# Editing a nanobody against KhpA

The target is the RNA-binding protein KhpA from the Terrabacteria group: MAEVNYENLVIELIKPLVTHPGDVKATSSTEDDKVLVKVKVNQDDLGRVIGKKGRVASAIRTLAHAVAIRQKQNVDIEFSADEESSN

The starting nanobody, numbered sequentially along its chain: QVQLVESGGGVVQTGDSLMLSCTVSGHTLSGYGVGWFRQTPRKQREFVAAIIWSSGIKIYGNSVKGRFTVSRDNAKNMVYLRMNSLKPEDTAVYFCAVWNLDNLGFLLSSSYDYWGQGTQVTVSS

Folding the sequences together gives this model.
Amino acid sequence: MAEVNYENLVIELIKPLVTHPGDVKATSSTEDDKVLVKVKVNQDDLGRVIGKKGRVASAIRTLAHAVAIRQKQNVDIEFSADEESSN
Amino acid sequence: QVQLVESGGGVVQTGDSLMLSCTVSGHTLSGYGVGWFRQTPRKQREFVAAIIWSSGIKIYGNSVKGRFTVSRDNAKNMVYLRMNSLKPEDTAVYFCAVWNLDNLGFLLSSSYDYWGQGTQVTVSS
């Protein structure tokens, strides 16, 4: 099975949804078949990425999870604001 | 009737870890999230982290830079904030609060419906 780039998958799902696509970043780590994807987005976009009732964030996680099942992995995603960059 | 009670605060040294707990009673958490805020004198409450109750999705503010982790225990109606690598800048009163997931303003303290009374965390140099 070819390796899966969960970071790129999540980034490409989020970029079309946000007003600062260049600020979308993701890192991942894997321990014992558990994958954690840490997503950073511009603070102004965080509400949009979570969505009403959390529906957008849940959809992103569901898609990532569907991929992870084929890899016999478990995936979780956490979201954070990114104001690291100055003007 | 709704009560949120924070616990686990105290005085620690730079570099230490601490785990805060928030117990929510009198309120169903389905359709809600639980957030952590902190406040220093003369500043507004700052968003720290949150968790969407039913899905377990975790949300972090910029100020914690990967040092804090939020989690929950469904059976006990509890939410936790694990704080690692504590710095004097983390000294604050920490509050937990509940927000309705229909509200996208979860980064703003004004969007939260119910609040705990807070627990003091003091980090000595």
């Amino acid at each position: 099975m070819a390796e899966v780039n969960y970071e790129n998958l999540v980034i490409e799902l989020i970029k079309p949804l946000v007003t600062h696509p260049g600020d979308v970043k993701a890192t991942s780590s894997t321990e014992d078949d558990k994958v954690l994807v840490k997503v950073k987005v511009n603070q102004d976009d965080l509400g949009r990425v979570i969505g009403k009732k959390g529906r957008v964030a849940s959809a992103i996680r569901t898609l990532a999870h569907a991929v992870a099942i084929r890899q016999k992995q478990n995936v979780d995603i956490e979201f954070s604001a990114d104001e690291e960059s100055s003007n | 009737q709704v009560q949120l009670v924070e616990s686990g605060g105290g005085v620690v040294q730079t570099g230490d870890s601490l785990m805060l707990s928030c117990t929510v009673s009198g309120h169903t958490l389905s359709g809600y999230g639980v957030g952590w805020f902190r406040q220093t004198p003369r500043k507004q409450r700052e968003f720290v982290a949150a968790i969407i109750w039913s899905s377990g999705i975790k949300i972090y503010g910029n100020s914690v830079k990967g040092r804090f982790t939020v989690s929950r225990d469904n059976a006990k109606n509890m939410v936790y904030l694990r704080m690692n690598s504590l710095k004097p800048e983390d000294t604050a009163v920490y509050f937990c609060a509940v927000w309705n997931l229909d509200n996208l303003g979860f980064l703003l303290s004004s969007s939260y419906d119910y609040w705990g009374q807070g627990t003091q965390v003091t980090v000595s140099s």

All structures and binding effects here, however plausible, are computed predictions rather than measurements.

## CDR2 and the target's helix and strand

The first mutant changes S to D at position 55 and K to A at position 58, both in CDR2. Through their backbones, S55 hydrogen-bonds to target R61 and K58 to target F79. Predicted affinity falls relative to the starting design, which remains the incumbent. Both bonds survive, so the contacts leave the loss unexplained, though a more negative CDR2 may sit poorly near target E78.

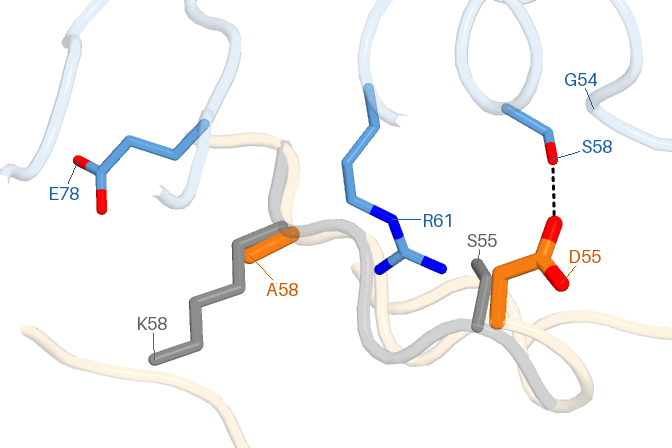
Binder edits S to D at 55 and K to A at 58, old side chains gray and new orange, with target G54, S58, R61 and E78 in blue. Throughout, dashed lines are the polar contacts of just the one model drawn; the discussion ignores those that don't recur across predictions.

Next come I to L at position 57 and D to R at position 102, in CDR3. I57 rests against target A57, S58 and F79, while D102 forms a salt bridge with target K53. The modelled interface deteriorates sharply, and no reliable binding arrangement emerges. Arginine could repel the lysine and leucine could fit differently, but the two effects cannot be separated.

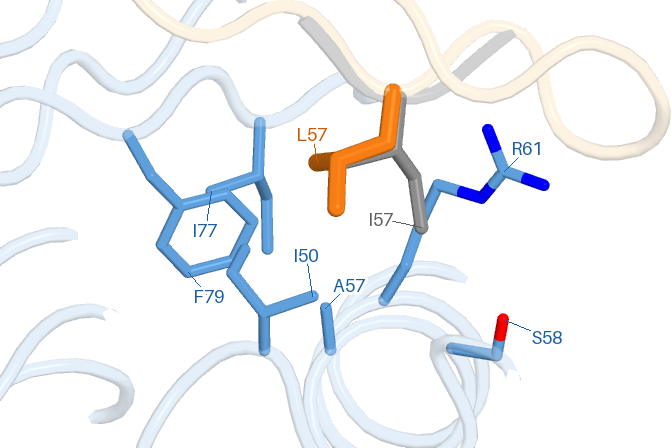
I to L at 57, overlaid on the earlier pose, with target I50, A57, S58, R61, I77 and F79.

## Around the target's lysine loop

L to I at position 104 alters a CDR3 residue lying against target G51 and K52. This mutant is superior by the score and becomes the incumbent. I104 keeps both contacts and also reaches target G47. Glycines leave the backbone exposed, and isoleucine, which branches closer to its own backbone, probably covers that surface more snugly.

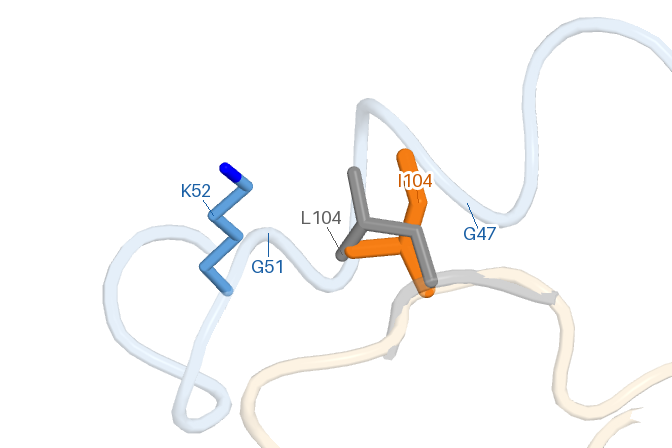
L to I at 104, with target G47, G51 and K52.

G to D at position 31 adds an acid in CDR1, where glycine has no stable contact with the target. Predicted affinity is essentially unchanged, and the edit is not kept. D31 only grazes target K53, apparently too little to matter.

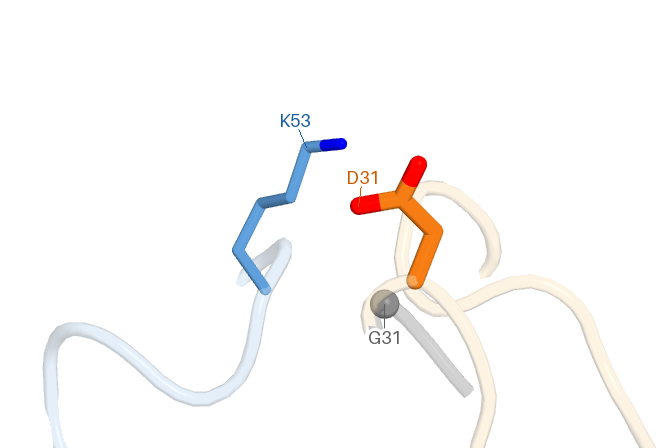
G to D at 31, with target K53.

I to D at position 104 puts a charge in place of the side chain covering target G47, G51 and K52. A large predicted loss follows. D104 holds no lasting contact, even with a lysine nearby, suggesting that this spot needs nonpolar packing more than an opposite charge.

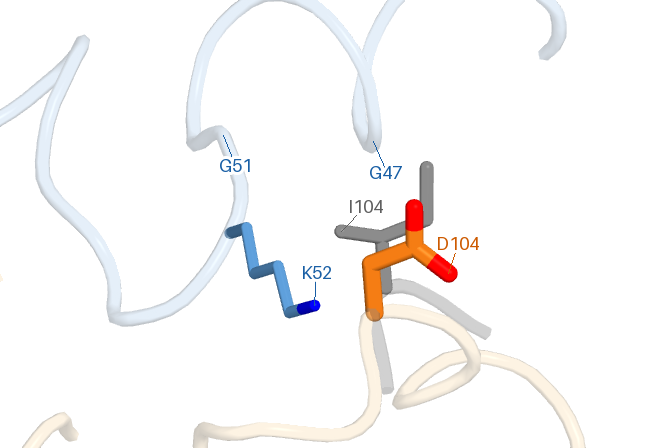
I to D at 104, with target G47, G51 and K52.

D to W at position 102 replaces the salt-bridge partner of target K53. The edit is expected to hurt. W102 lies against target K52 and K53, and binder N62 gains contact with target D82. The extra packing apparently does not make up for exchanging a small acid for a bulky ring beside these lysines.

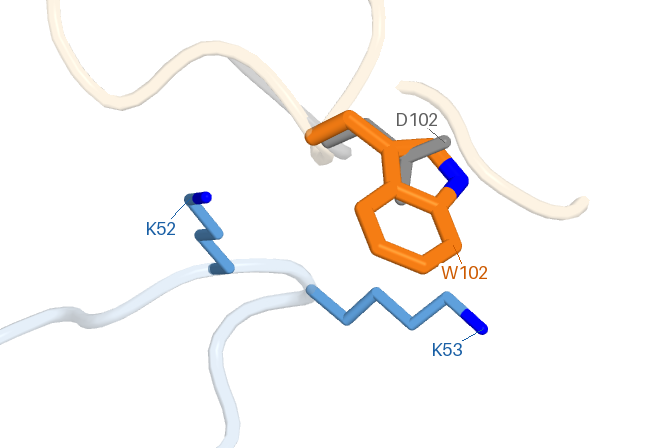
D to W at 102, with target K52 and K53.

The next mutant combines K to Q at position 58 with F to I at position 106. K58 has its backbone bond to target F79, and F106, in CDR3, covers target L46, G47 and I50. The pair is inferior by the score. Q58 keeps the bond, but I106 reaches only I50. Reduced coverage of the helix is a plausible cause, although the missing positive charge may contribute.

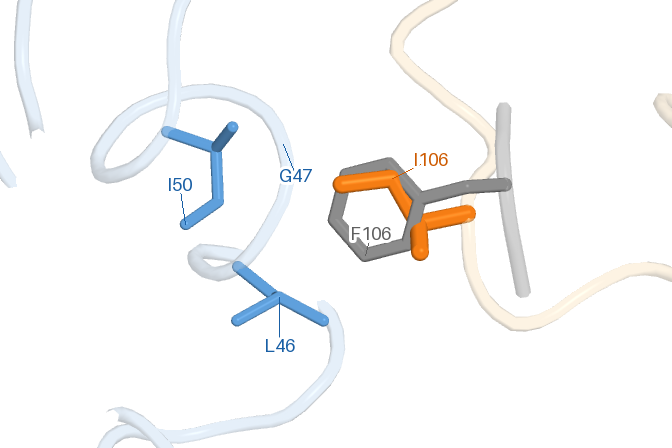
F to I at 106, with target L46, G47 and I50.

G to S at position 56 comes with D to Y at position 102. G56 brushes target R61, and D102 pairs with target K53. Predicted affinity falls steeply, with no dependable placement of the binder. Another large residue at 102 may be to blame, or CDR2 may need glycine's flexibility.

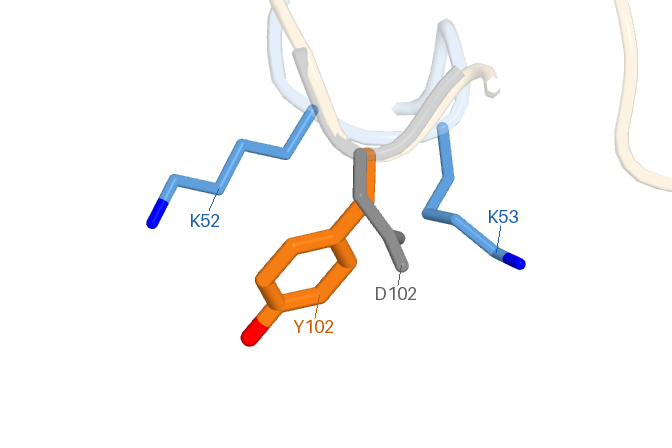
D to Y at 102, with target K52 and K53.

## The acidic strand and the glycine-rich patch

G to D at position 31 returns, alongside K to R at position 58. G31 stays clear of the target, and K58 holds target F79 by the backbone. The modelled interface improves, and both edits enter the incumbent. R58 retains that bond, forms salt bridges with target D76 and E78, and packs against E78. D31 makes no firm contact and was neutral alone, so the gain probably comes from arginine, whose broad charged tip can span neighbouring acids.

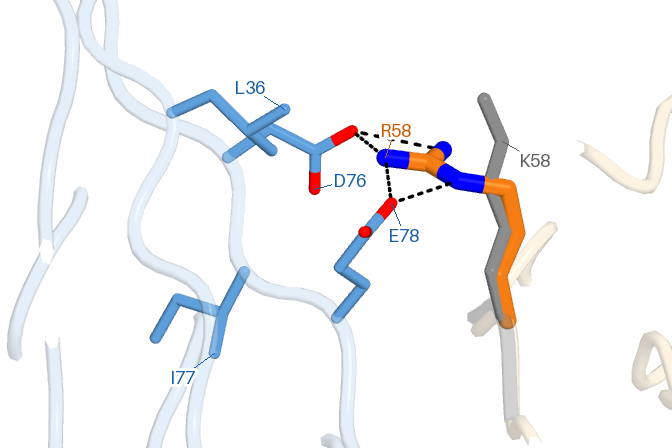
K to R at 58, with target L36, D76, I77 and E78.

I to S at position 104 shrinks the residue resting on target G47, G51 and K52. This is expected to hurt badly. S104 touches only G47, and binder R58 no longer packs against target E78. Like aspartate, serine seems too short and polar to cover the patch.

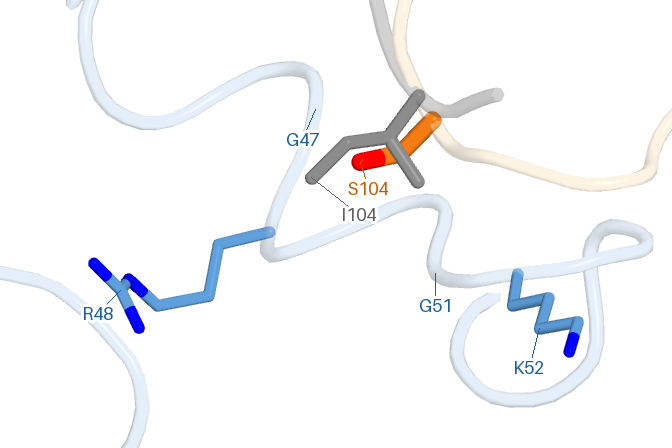
I to S at 104, with target G47, R48, G51 and K52.

L to V at position 101 is paired with I to L at position 104. L101, in CDR3, both leans on target K53 and shares a backbone hydrogen bond with it, while I104 covers target G47, G51 and K52. The score hardly moves, and the incumbent stays. V101 keeps both interactions, L104 gives up G47, and binder I57 loses target S58. Since leucine was previously the poorer choice at 104, valine may be compensating, but it is not tested alone.

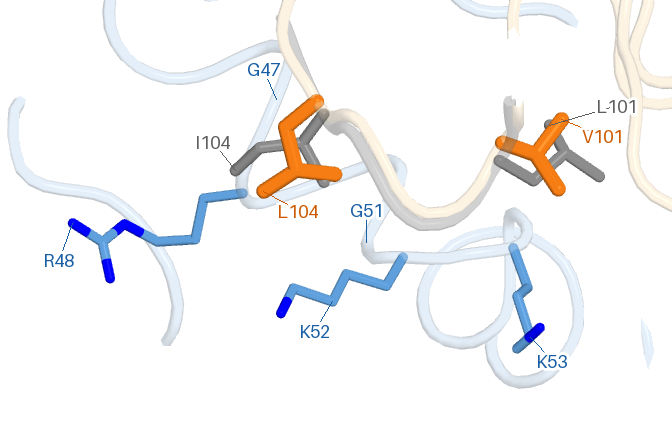
L to V at 101 and I to L at 104, with target G47, R48, G51, K52 and K53.

R to F at position 58 replaces the residue that bridges target D76 and E78 and bonds to F79. The result is a large predicted loss. Only the backbone bond remains at 58, and binder I57, Y60 and N62 lose contact with target S58, S80 and A81, respectively. An uncharged ring cannot pair with the acids, and the neighbouring segment appears to loosen as well.

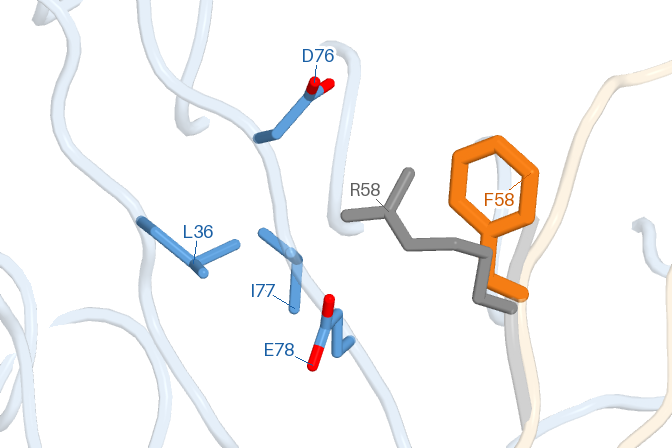
R to F at 58, with target L36, D76, I77 and E78.

## CDR3 at target K53, and the surrounding positions

L to G at position 101 and D to N at position 102 together alter the packing, backbone bond and salt bridge partners of target K53. The modelled interface deteriorates markedly. G101 keeps just the backbone bond, N102 skims target K52 and K53, and binder W99 now meets K53. Binder R58, Y60 and N62 also shed packing along the target's strand. Added flexibility, lost charge or both could be responsible.

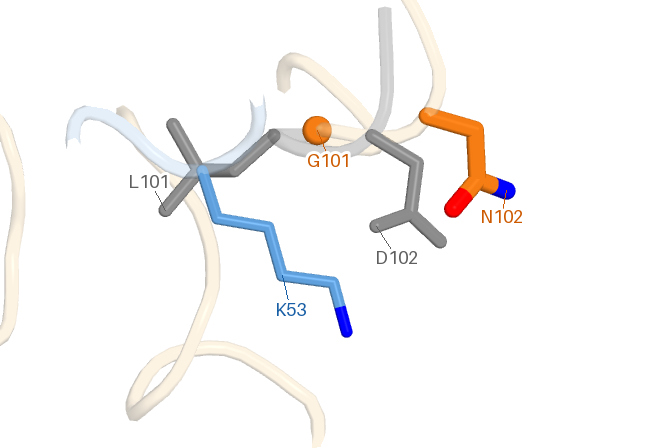
L to G at 101 and D to N at 102, with target K53.

L to Y at position 101 accompanies F to S at position 106. L101 packs and bonds with target K53, and F106 lies across target L46, G47 and I50. By the score, this mutant is far inferior. Y101 touches K53 without the backbone bond, S106 disengages, binder D102 loses its salt bridge, and binder Y60 and N62 lose some packing. Uncovering the hydrophobic helix face probably costs something, and tyrosine may also displace CDR3.

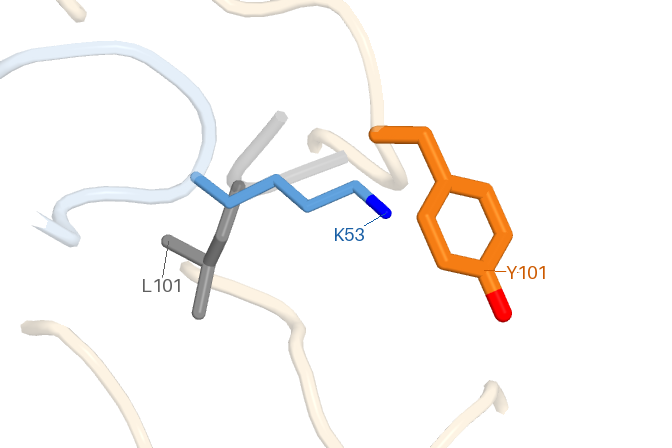
L to Y at 101, the old binder overlaid on the new pose, with target K53.

I to L at position 52, in CDR2, joins L to A at position 101. I52 lightly touches target I50 and G54, while L101 has its packing and backbone bond with target K53. Predicted affinity rises, and the incumbent takes both edits. L52 now also brushes K53, and A101 keeps only the backbone bond. Binder D102 trades its salt bridge for packing against K53, and binder I57 loses target S58. These contacts do not readily explain the gain. Alanine may give the lysine room without glycine's floppiness, but neither edit can be credited alone.

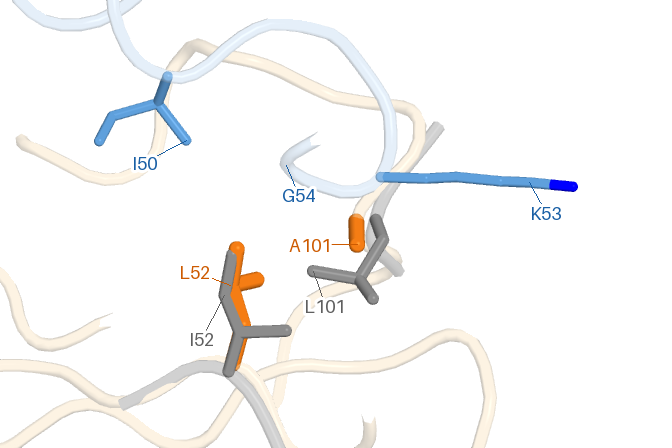
I to L at 52 and L to A at 101, with target I50, K53 and G54.

I to P at position 57 comes with A to T at position 101. I57 now sits against target A57, R61 and F79, and A101 bonds to the backbone of target K53. The pair is expected to hurt severely, and no trustworthy pose is found. Proline may distort the backbone beside binder R58's strand pairing, though threonine's share is unknown.

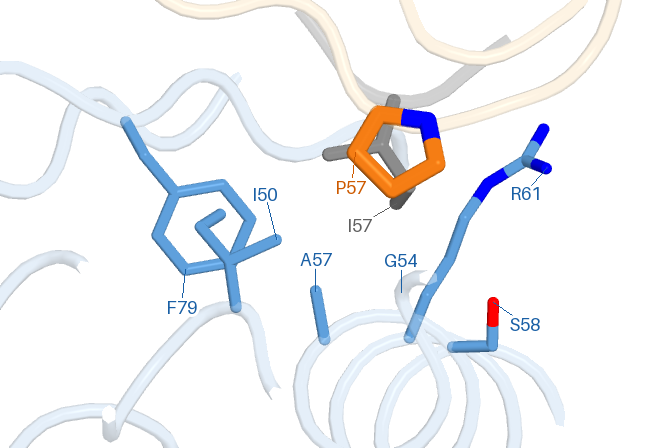
I to P at 57, with target I50, G54, A57, S58, R61 and F79.

T to S at position 28, in CDR1, and D to L at position 113, in CDR3, change residues with no persistent target contact. Predicted affinity holds level, so neither edit is kept. The new residues also stay off the interface, which likely explains the indifference.

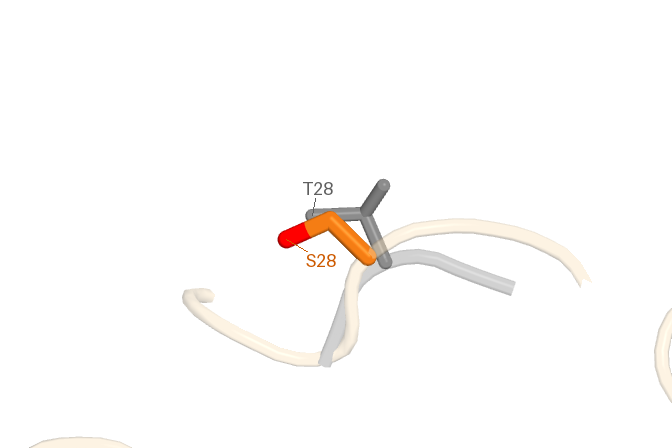
T to S at 28, with no target residue close enough to be drawn.

## What the target favors

The best design overall carries D31, L52, R58, A101 and I104. It is far superior to the start by the score, and its interface is modelled with confidence.

Its sequence is: QVQLVESGGGVVQTGDSLMLSCTVSGHTLSDYGVGWFRQTPRKQREFVAAILWSSGIRIYGNSVKGRFTVSRDNAKNMVYLRMNSLKPEDTAVYFCAVWNADNIGFLLSSSYDYWGQGTQVTVSS

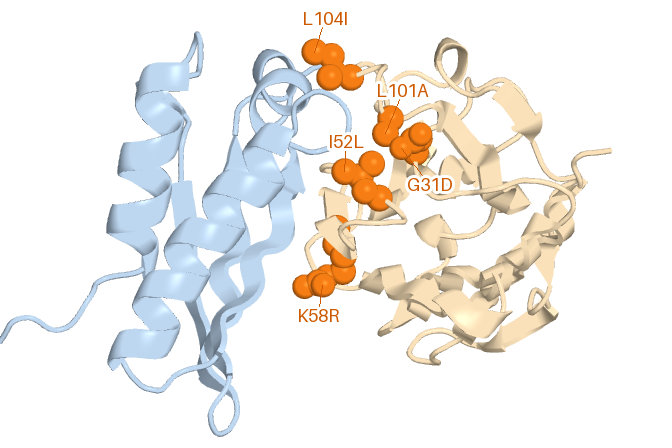
The final complex, target pale blue and binder pale orange, with side chains that differ from the start as orange spheres.

The predictions favor a binder that pairs with the target's strand while covering the adjacent helix. Binder R58 and Y60 supply backbone bonds to target F79 and A81, and arginine at 58 best matches target D76 and E78. Hydrophobic binder I57, I59, F106 and L107 cover the surface around target L46, I50 and F79, although I59 and L107 are never varied. Isoleucine at 104 is preferred over the patch formed by target G47, G51 and K52.

At target K53, the predictions favor keeping the backbone bond from binder position 101, where alanine suffices alongside L52. Aspartate at 102 outperforms every mutant replacing it, even though its salt bridge is absent from the final model.

The clearest things to avoid are short polar residues at 104, phenylalanine at 58 and tryptophan at 102. Replacing I57 or shrinking F106 also accompanies predicted losses, but only in combined edits. Binder positions 28, 31 and 113 appear to matter little.